# Substitutions in an antibody Fv against a phage protein

The antibody covered a patch of strands and loops on a phage protein. Phenylalanines offered hydrophobic surface there, bordered by a lysine and an arginine on one side and by acidic residues and a proline on the other. All structures and binding effects described here were computed, and none was measured.

Target sequence: MSQDLLQVIKKAAMDAVETSNPMMIAFGTIESLNPLVVYIEQKASFDEFFLIQTETFKRYTDKKIGDKLVLIRMQGGQQYLILDRM

Starting Fv: VH: DVQLQESGPSLVKPSQTLSLTCSVTGDSITNKFWSWIRKFPGNRLEYMGYVDDDGGTLYNPSLKSRISITRDTSKNQYYLDLNSVTTEDTATYYCANVNLNYWGQGTLVTVSA VL: DIVLTQSPATLSVTPGNSVSLSCRASQSVKKLLHWYQQKSHESPRLLIKYADQLESGIPSRFRGRGRGTRFRLSINSVETEDFGMYFCQQRGGFPFTFGGGTKLEIK

Modelled complex:
Amino acid sequence: MSQDLLQVIKKAAMDAVETSNPMMIAFGTIESLNPLVVYIEQKASFDEFFLIQTETFKRYTDKKIGDKLVLIRMQGGQQYLILDRM
Amino acid sequence: DVQLQESGPSLVKPSQTLSLTCSVTGDSITNKFWSWIRKFPGNRLEYMGYVDDDGGTLYNPSLKSRISITRDTSKNQYYLDLNSVTTEDTATYYCANVNLNYWGQGTLVTVSA
Amino acid sequence: DIVLTQSPATLSVTPGNSVSLSCRASQSVKKLLHWYQQKSHESPRLLIKYADQLESGIPSRFRGRGRGTRFRLSINSVETEDFGMYFCQQRGGFPFTFGGGTKLEIK
Repeated sequence: MSQDLLQVIKKAAMDAVETSNPMMIAFGTIESLNPLVVYIEQKASFDEFFLIQTETFKRYTDKKIGDKLVLIRMQGGQQYLILDRM
Repeated sequence: DVQLQESGPSLVKPSQTLSLTCSVTGDSITNKFWSWIRKFPGNRLEYMGYVDDDGGTLYNPSLKSRISITRDTSKNQYYLDLNSVTTEDTATYYCANVNLNYWGQGTLVTVSA
Repeated sequence: DIVLTQSPATLSVTPGNSVSLSCRASQSVKKLLHWYQQKSHESPRLLIKYADQLESGIPSRFRGRGRGTRFRLSINSVETEDFGMYFCQQRGGFPFTFGGGTKLEIK
């Protein structure tokens, strides 16, 4: 297989993956609690409209500003799922 | 400092497509969500929609069949296309981030025969 | 759509006096409500985010309060640069919506 053909095939495969908007792990920091606002690393803050909270996370009574979070960016974009605290 | 600037035609004829560009400086558009908003004569503001950090979109249902928001990360620009305009689409158009704390200056677009 | 109703439509005030503006939502938006100022020939300027959080660079004479369906913006000791339009904006439901505005003008 020529190197040119191989590069075309690799490009097409990468393009297909990118267009599926795969889930990505993200990290954030609680910026506000009421309402919940999370600063996600690349200097973007997201409020509750963009965040999906588990019932486990909602029930924590000791959340505080500055707490570190692990999030999943949902397939297709638009929203982040809060997995848990770090 | 993040700055946004709208550009495009100030006059569009009915039934044509209104096309605007937002140029962003001071930050990359690739990891953030970007909005279009318009203000009609009479001070009514309407949120039109946004493009997310992965190129996905969410549109105001009142515009869904006519609106398209896209981006070009290599130019650090994002775009509004509004199809099949009427005189009721005459408004000042603003680009902004999704949190609406950074706004462009606004550009008046008049739809007139 | 969530309707935001602002009152009064126009508010006349002498500089130095204090005022309070009202915004009412047709359904609960929790605290996902922002206040904007817009002066003639300018873009909107964020004043208060999430009902009661002062935006960086905004004078402390501006104060927001409220939750659910009832919100107020207060301006303590109005200054001449404060005259203009004020809008509330909700983020509790999509599409995001704005109130019709309150015009603050000199008495």

Numbering runs sequentially along each chain, without an antibody numbering scheme. Each step was compared with the baseline, the best design up to that point.

## Step 1: heavy-chain Ile50 and Glu54

With isoleucine in place of heavy-chain Tyr50 and glutamate in place of heavy-chain Asp54, predicted binding was stronger. Ile50 still packed against target Phe50 but gave up the tyrosine's hydrogen bond to target Gln78. Glu54 kept the salt bridge to target Arg73, which its longer side chain may reach more comfortably. Elsewhere, light-chain Lys30 paired with target Glu48. Both substitutions entered the baseline, their separate contributions unknown.

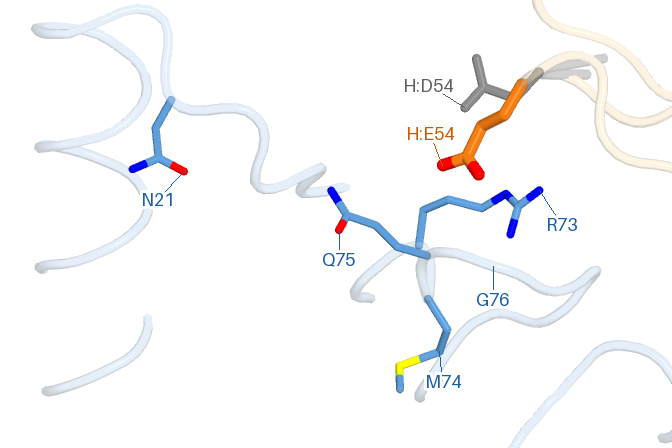
Glutamate (orange) in place of heavy-chain Asp54 (gray), with target residues including Asn21 and Arg73 in blue. Dashes in these pictures mark polar contacts in a single prediction; the text counts only contacts that most of the models share.

## Step 2: heavy-chain Asn32 and light-chain Phe32

Asparagine in place of heavy-chain Lys32, together with phenylalanine in place of light-chain Leu32, was predicted to be beneficial. The lysine had rested against target Lys43, whereas Asn32 lay against target Ala44, possibly relieving repulsion between like charges. The broader phenylalanine kept the leucine's contacts with target Pro35 and Asp47 and also reached Glu48. Both were carried forward.

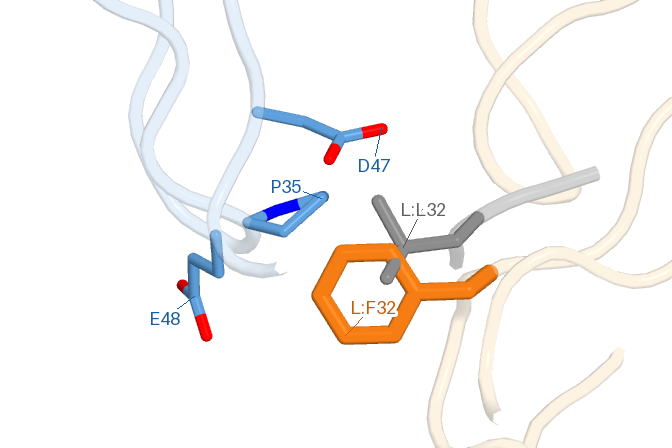
Phenylalanine in place of light-chain Leu32, with target Pro35, Asp47 and Glu48.

## Step 3: heavy-chain Asp54 and Asn58

The design with aspartate in place of heavy-chain Glu54 and asparagine in place of heavy-chain Leu58 ranked worse. Asp54 retained the salt bridge to target Arg73 but no longer packed against it. Asn58 lost the leucine's contact with target Phe49 and only grazed Gln78. Either loss could have mattered, and the baseline stood.

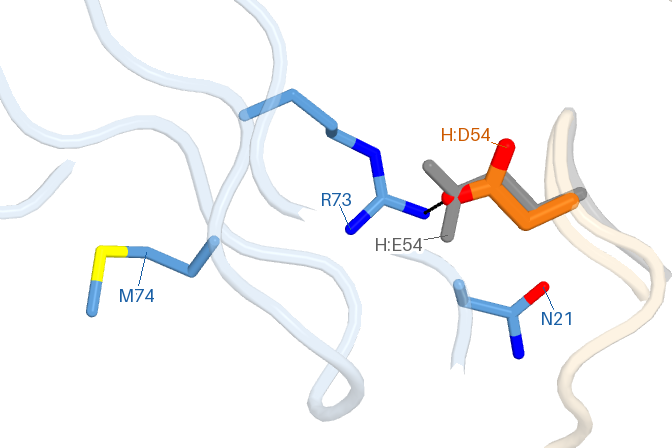
Aspartate in place of heavy-chain Glu54, with target Asn21, Arg73 and Met74.

## Step 4: heavy-chain Leu31 and Gln33

Leucine in place of heavy-chain Asn31 and glutamine in place of heavy-chain Phe33 made predicted binding much weaker. The ring had spanned target Phe46, Phe50 and Gln78, but the polar glutamine kept only Phe46. Leu31 merely brushed target Lys43, against which the asparagine had packed. Lost aromatic packing was a plausible cause, though not an isolated one. The pair was dropped.

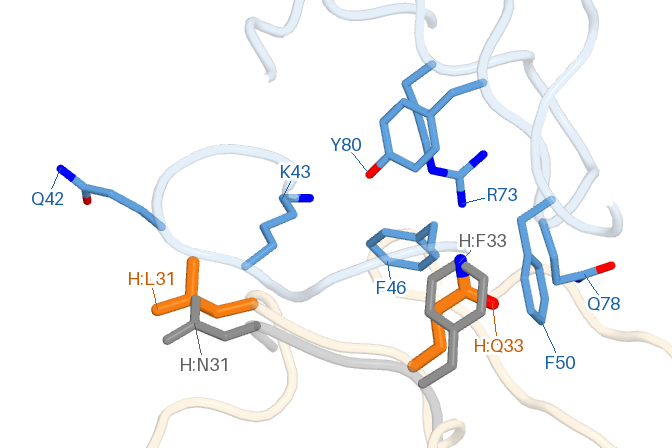
Glutamine in place of heavy-chain Phe33 and leucine in place of heavy-chain Asn31, with target Lys43, Phe46, Phe50 and Gln78.

## Step 5: heavy-chain Leu33 and light-chain Asn50

Leucine in place of heavy-chain Phe33 and asparagine in place of light-chain Tyr50 left the Fv far less likely to bind, by the model. No reliable complex emerged, so the new contacts were unknown. The tyrosine had covered target Pro35 and Val37 and hydrogen-bonded to Asp47. Leucine, although hydrophobic, may have been a poor substitute for a flat ring against target Phe46 and Phe50. Neither was kept.

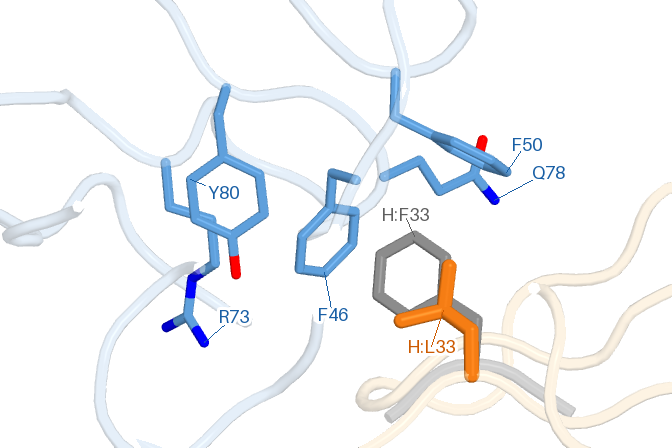
Leucine in place of heavy-chain Phe33, with target Phe46, Phe50 and Gln78.

## Step 6: heavy-chain Tyr27 and light-chain Lys91

Tyrosine in place of heavy-chain Asp27, with lysine in place of light-chain Arg91, was predicted to be roughly neutral. Tyr27 hydrogen-bonded to the backbone of target Lys43, a residue the aspartate had hardly reached. Lys91 preserved the salt bridge to target Asp47, suggesting that either positive side chain could serve. The baseline was unchanged.

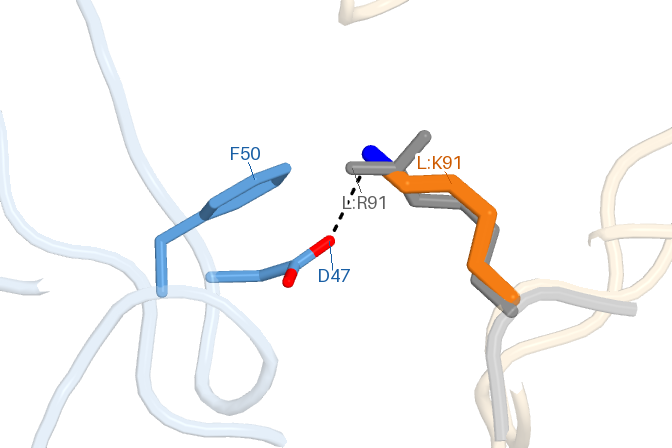
Lysine in place of light-chain Arg91, with target Asp47 and Phe50.

## Step 7: heavy-chain Ser33 and light-chain Asp96

For serine in place of heavy-chain Phe33 and aspartate in place of light-chain Phe96, the predicted effect was strongly negative. The model could not place the Fv with confidence. The original rings had met target Phe46, Phe49 and Phe50. Small polar side chains would probably cover these poorly, and burying a charge is generally costly. Both substitutions were discarded.

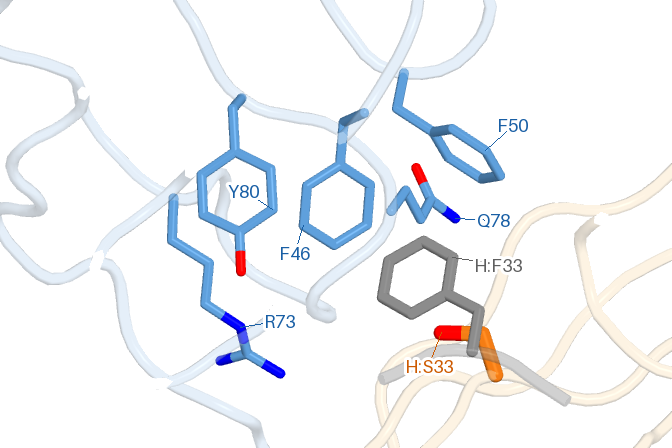
Serine in place of heavy-chain Phe33, with target Phe46, Phe50 and Gln78.

## Step 8: heavy-chain Ala54 and Ser57

Predicted binding weakened with alanine in place of heavy-chain Glu54 and serine in place of heavy-chain Thr57. Ala54 contacted target Asn21 but could not pair with target Arg73, and heavy-chain Asp52 and Asp53 also lost their salt bridges to that arginine. Ser57, like the threonine, only skimmed target Gln78. The disrupted charge network seemed the likelier explanation, and the baseline remained.

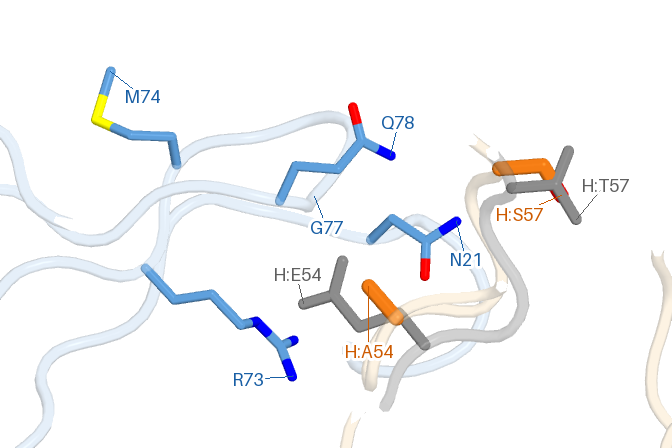
Alanine in place of heavy-chain Glu54 and serine in place of heavy-chain Thr57, with target Asn21, Arg73 and Gln78.

## Step 9: heavy-chain Thr53 and light-chain Leu32

Threonine in place of heavy-chain Asp53 and leucine in place of light-chain Phe32 were together predicted to be deleterious. The aspartate had formed salt bridges with target Lys43 and Arg73 and a hydrogen bond with Tyr80. Uncharged Thr53 made only glancing contact, and heavy-chain Asp52 lost its bridge to target Arg73. Leu32 fell short of target Glu48. Neither substitution went forward.

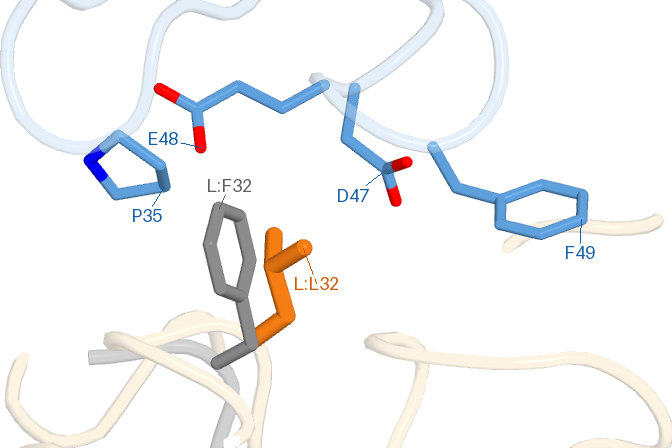
Leucine in place of light-chain Phe32, with target Pro35, Asp47 and Glu48.

## Step 10: heavy-chain Ser31 and Tyr53

Serine in place of heavy-chain Asn31, combined with tyrosine in place of heavy-chain Asp53, ranked far worse. No dependable binding arrangement was found. Both original residues had contacted target Lys43, and a bulky, neutral tyrosine presumably could not stand in for the carboxylate between that lysine and target Arg73. The pair was set aside.

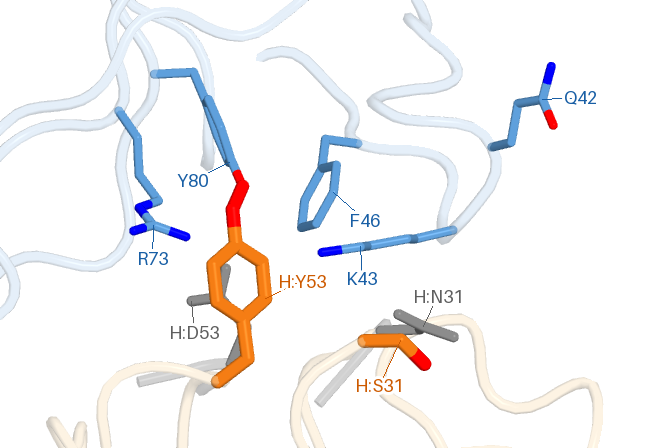
Tyrosine in place of heavy-chain Asp53 and serine in place of heavy-chain Asn31, with target Lys43, Arg73 and Tyr80.

## Step 11: heavy-chain Asn53 and Lys98

With asparagine in place of heavy-chain Asp53 and lysine in place of heavy-chain Val98, the model judged binding much less likely. The Fv's position was again uncertain. Asparagine keeps aspartate's shape without its charge, while lysine added a charge where valine had packed against target Phe50. Either could have been responsible, and neither was retained.

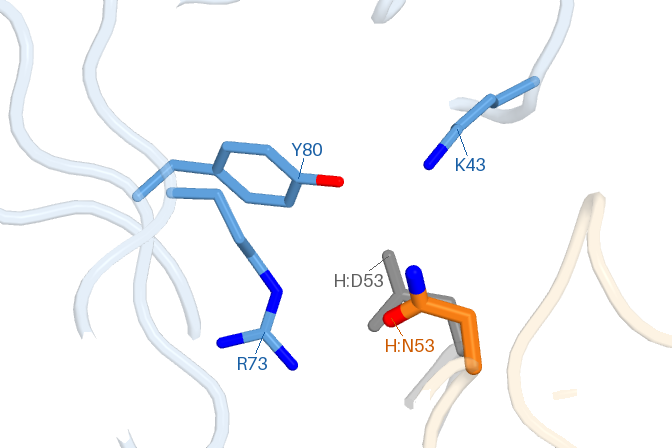
Asparagine in place of heavy-chain Asp53, laid onto the earlier design's pose, with target Lys43, Arg73 and Tyr80.

## Step 12: heavy-chain Phe32 and Gln53

Phenylalanine in place of heavy-chain Asn32 and glutamine in place of heavy-chain Asp53 had a large negative predicted effect. There was no trustworthy complex to inspect. Glutamine could not supply salt bridges to target Lys43 and Arg73, and the ring may have crowded target Ala44, where the asparagine had sat. The baseline held.

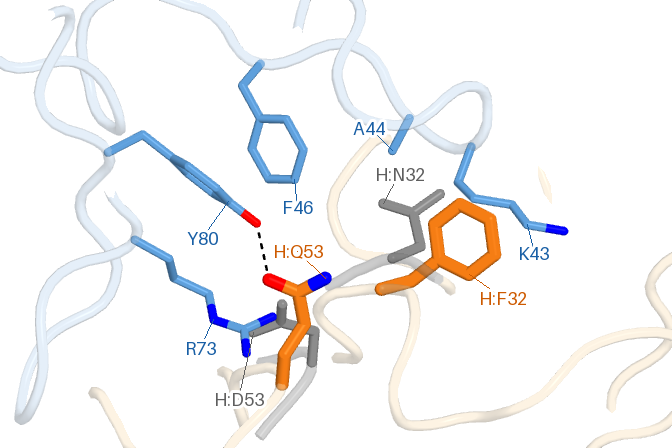
Glutamine in place of heavy-chain Asp53 and phenylalanine in place of heavy-chain Asn32, with target Lys43, Ala44 and Arg73.

## Step 13: heavy-chain Ser33 and Val52

Serine in place of heavy-chain Phe33, alongside valine in place of heavy-chain Asp52, was predicted to be highly deleterious. Ser33 scarcely reached target Phe46 and lost Phe50 and Gln78. Val52 packed against target Phe46 but gave up the salt bridge to Arg73 and the hydrogen bond to Gln78. That new hydrophobic contact apparently could not offset the losses, and both were dropped.

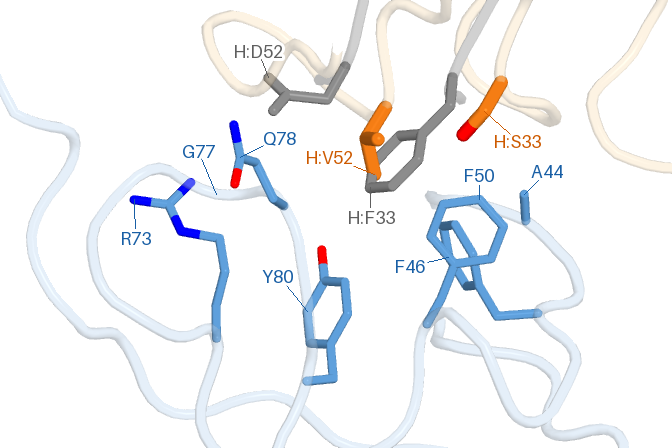
Valine in place of heavy-chain Asp52 and serine in place of heavy-chain Phe33, with target Phe46, Phe50, Arg73 and Gln78.

## Step 14: light-chain Gly50 and Arg53

Glycine in place of light-chain Tyr50 and arginine in place of light-chain Gln53 gave stronger predicted binding. Gly50 kept only a faint contact with target Pro35, and Arg53 packed against target Ser32 where glutamine had hydrogen-bonded. These changes alone did not explain the gain. However, light-chain Lys31 gained a hydrogen bond to the backbone of target Asn34, and light-chain Phe96 reached target Phe50, so the light chain may have settled more favorably. The pair joined the baseline.

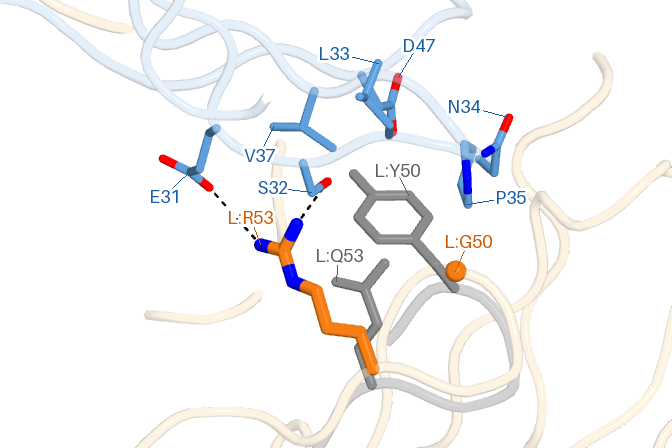
Arginine in place of light-chain Gln53 and glycine in place of light-chain Tyr50, with target Ser32, Asn34, Pro35 and Asp47.

## Step 15: heavy-chain Ser58 and light-chain Met32

Serine in place of heavy-chain Leu58 and methionine in place of light-chain Phe32 left predicted binding about the same. Ser58 traded packing against target Phe49 for a hydrogen bond to Gln78. Met32 covered target Pro35 and Glu48, as the ring had, and also met Asp47, suggesting that reach mattered more than aromaticity. The baseline stayed.

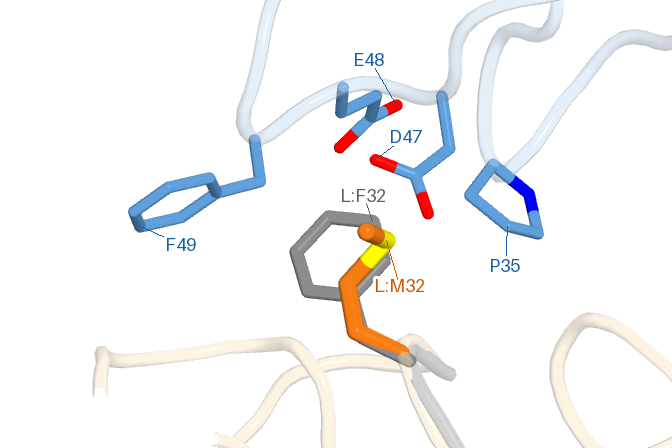
Methionine in place of light-chain Phe32, with target Pro35, Asp47 and Glu48.

## The resulting design

The best design came from step 14 and ranked far better than the start, with a confidently predicted interface. It carried heavy-chain Asn32, Ile50 and Glu54, and light-chain Phe32, Gly50 and Arg53.

Final Fv: VH: DVQLQESGPSLVKPSQTLSLTCSVTGDSITNNFWSWIRKFPGNRLEYMGIVDDEGGTLYNPSLKSRISITRDTSKNQYYLDLNSVTTEDTATYYCANVNLNYWGQGTLVTVSA VL: DIVLTQSPATLSVTPGNSVSLSCRASQSVKKFLHWYQQKSHESPRLLIKGADRLESGIPSRFRGRGRGTRFRLSINSVETEDFGMYFCQQRGGFPFTFGGGTKLEIK

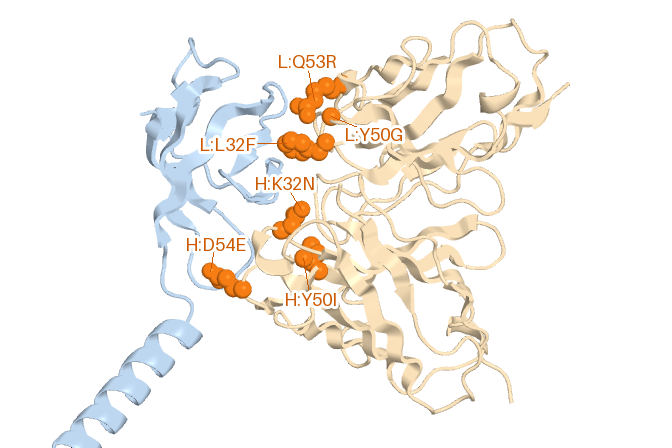
The whole final complex, with the target pale blue, the binder pale orange and side chains that differ from the start as orange spheres.

## What this target wants from a binder

Because substitutions came in pairs, preferences at single positions remain inferences. The predictions favored hydrophobic cover for target Phe46, Phe49 and Phe50, supplied by heavy-chain Phe33, Ile50 and Val98 and light-chain Phe94 and Phe96. Every design lacking heavy-chain Phe33 ranked far worse.

They also favored an acidic cluster of heavy-chain Asp52, Asp53 and Glu54 facing target Arg73, with Asp53 also reaching target Lys43. Nearby, a modest neutral side chain at heavy-chain position 32 suited target Ala44.

On the light chain, the model favored a positive charge at position 91 for target Asp47 and a large nonpolar side chain at position 32 spanning target Pro35 and Glu48. Gly50 with Arg53 was preferred to the original pair.

The predictions argued against neutralizing the acidic cluster, shrinking heavy-chain Phe33, or placing charges against the target's phenylalanines.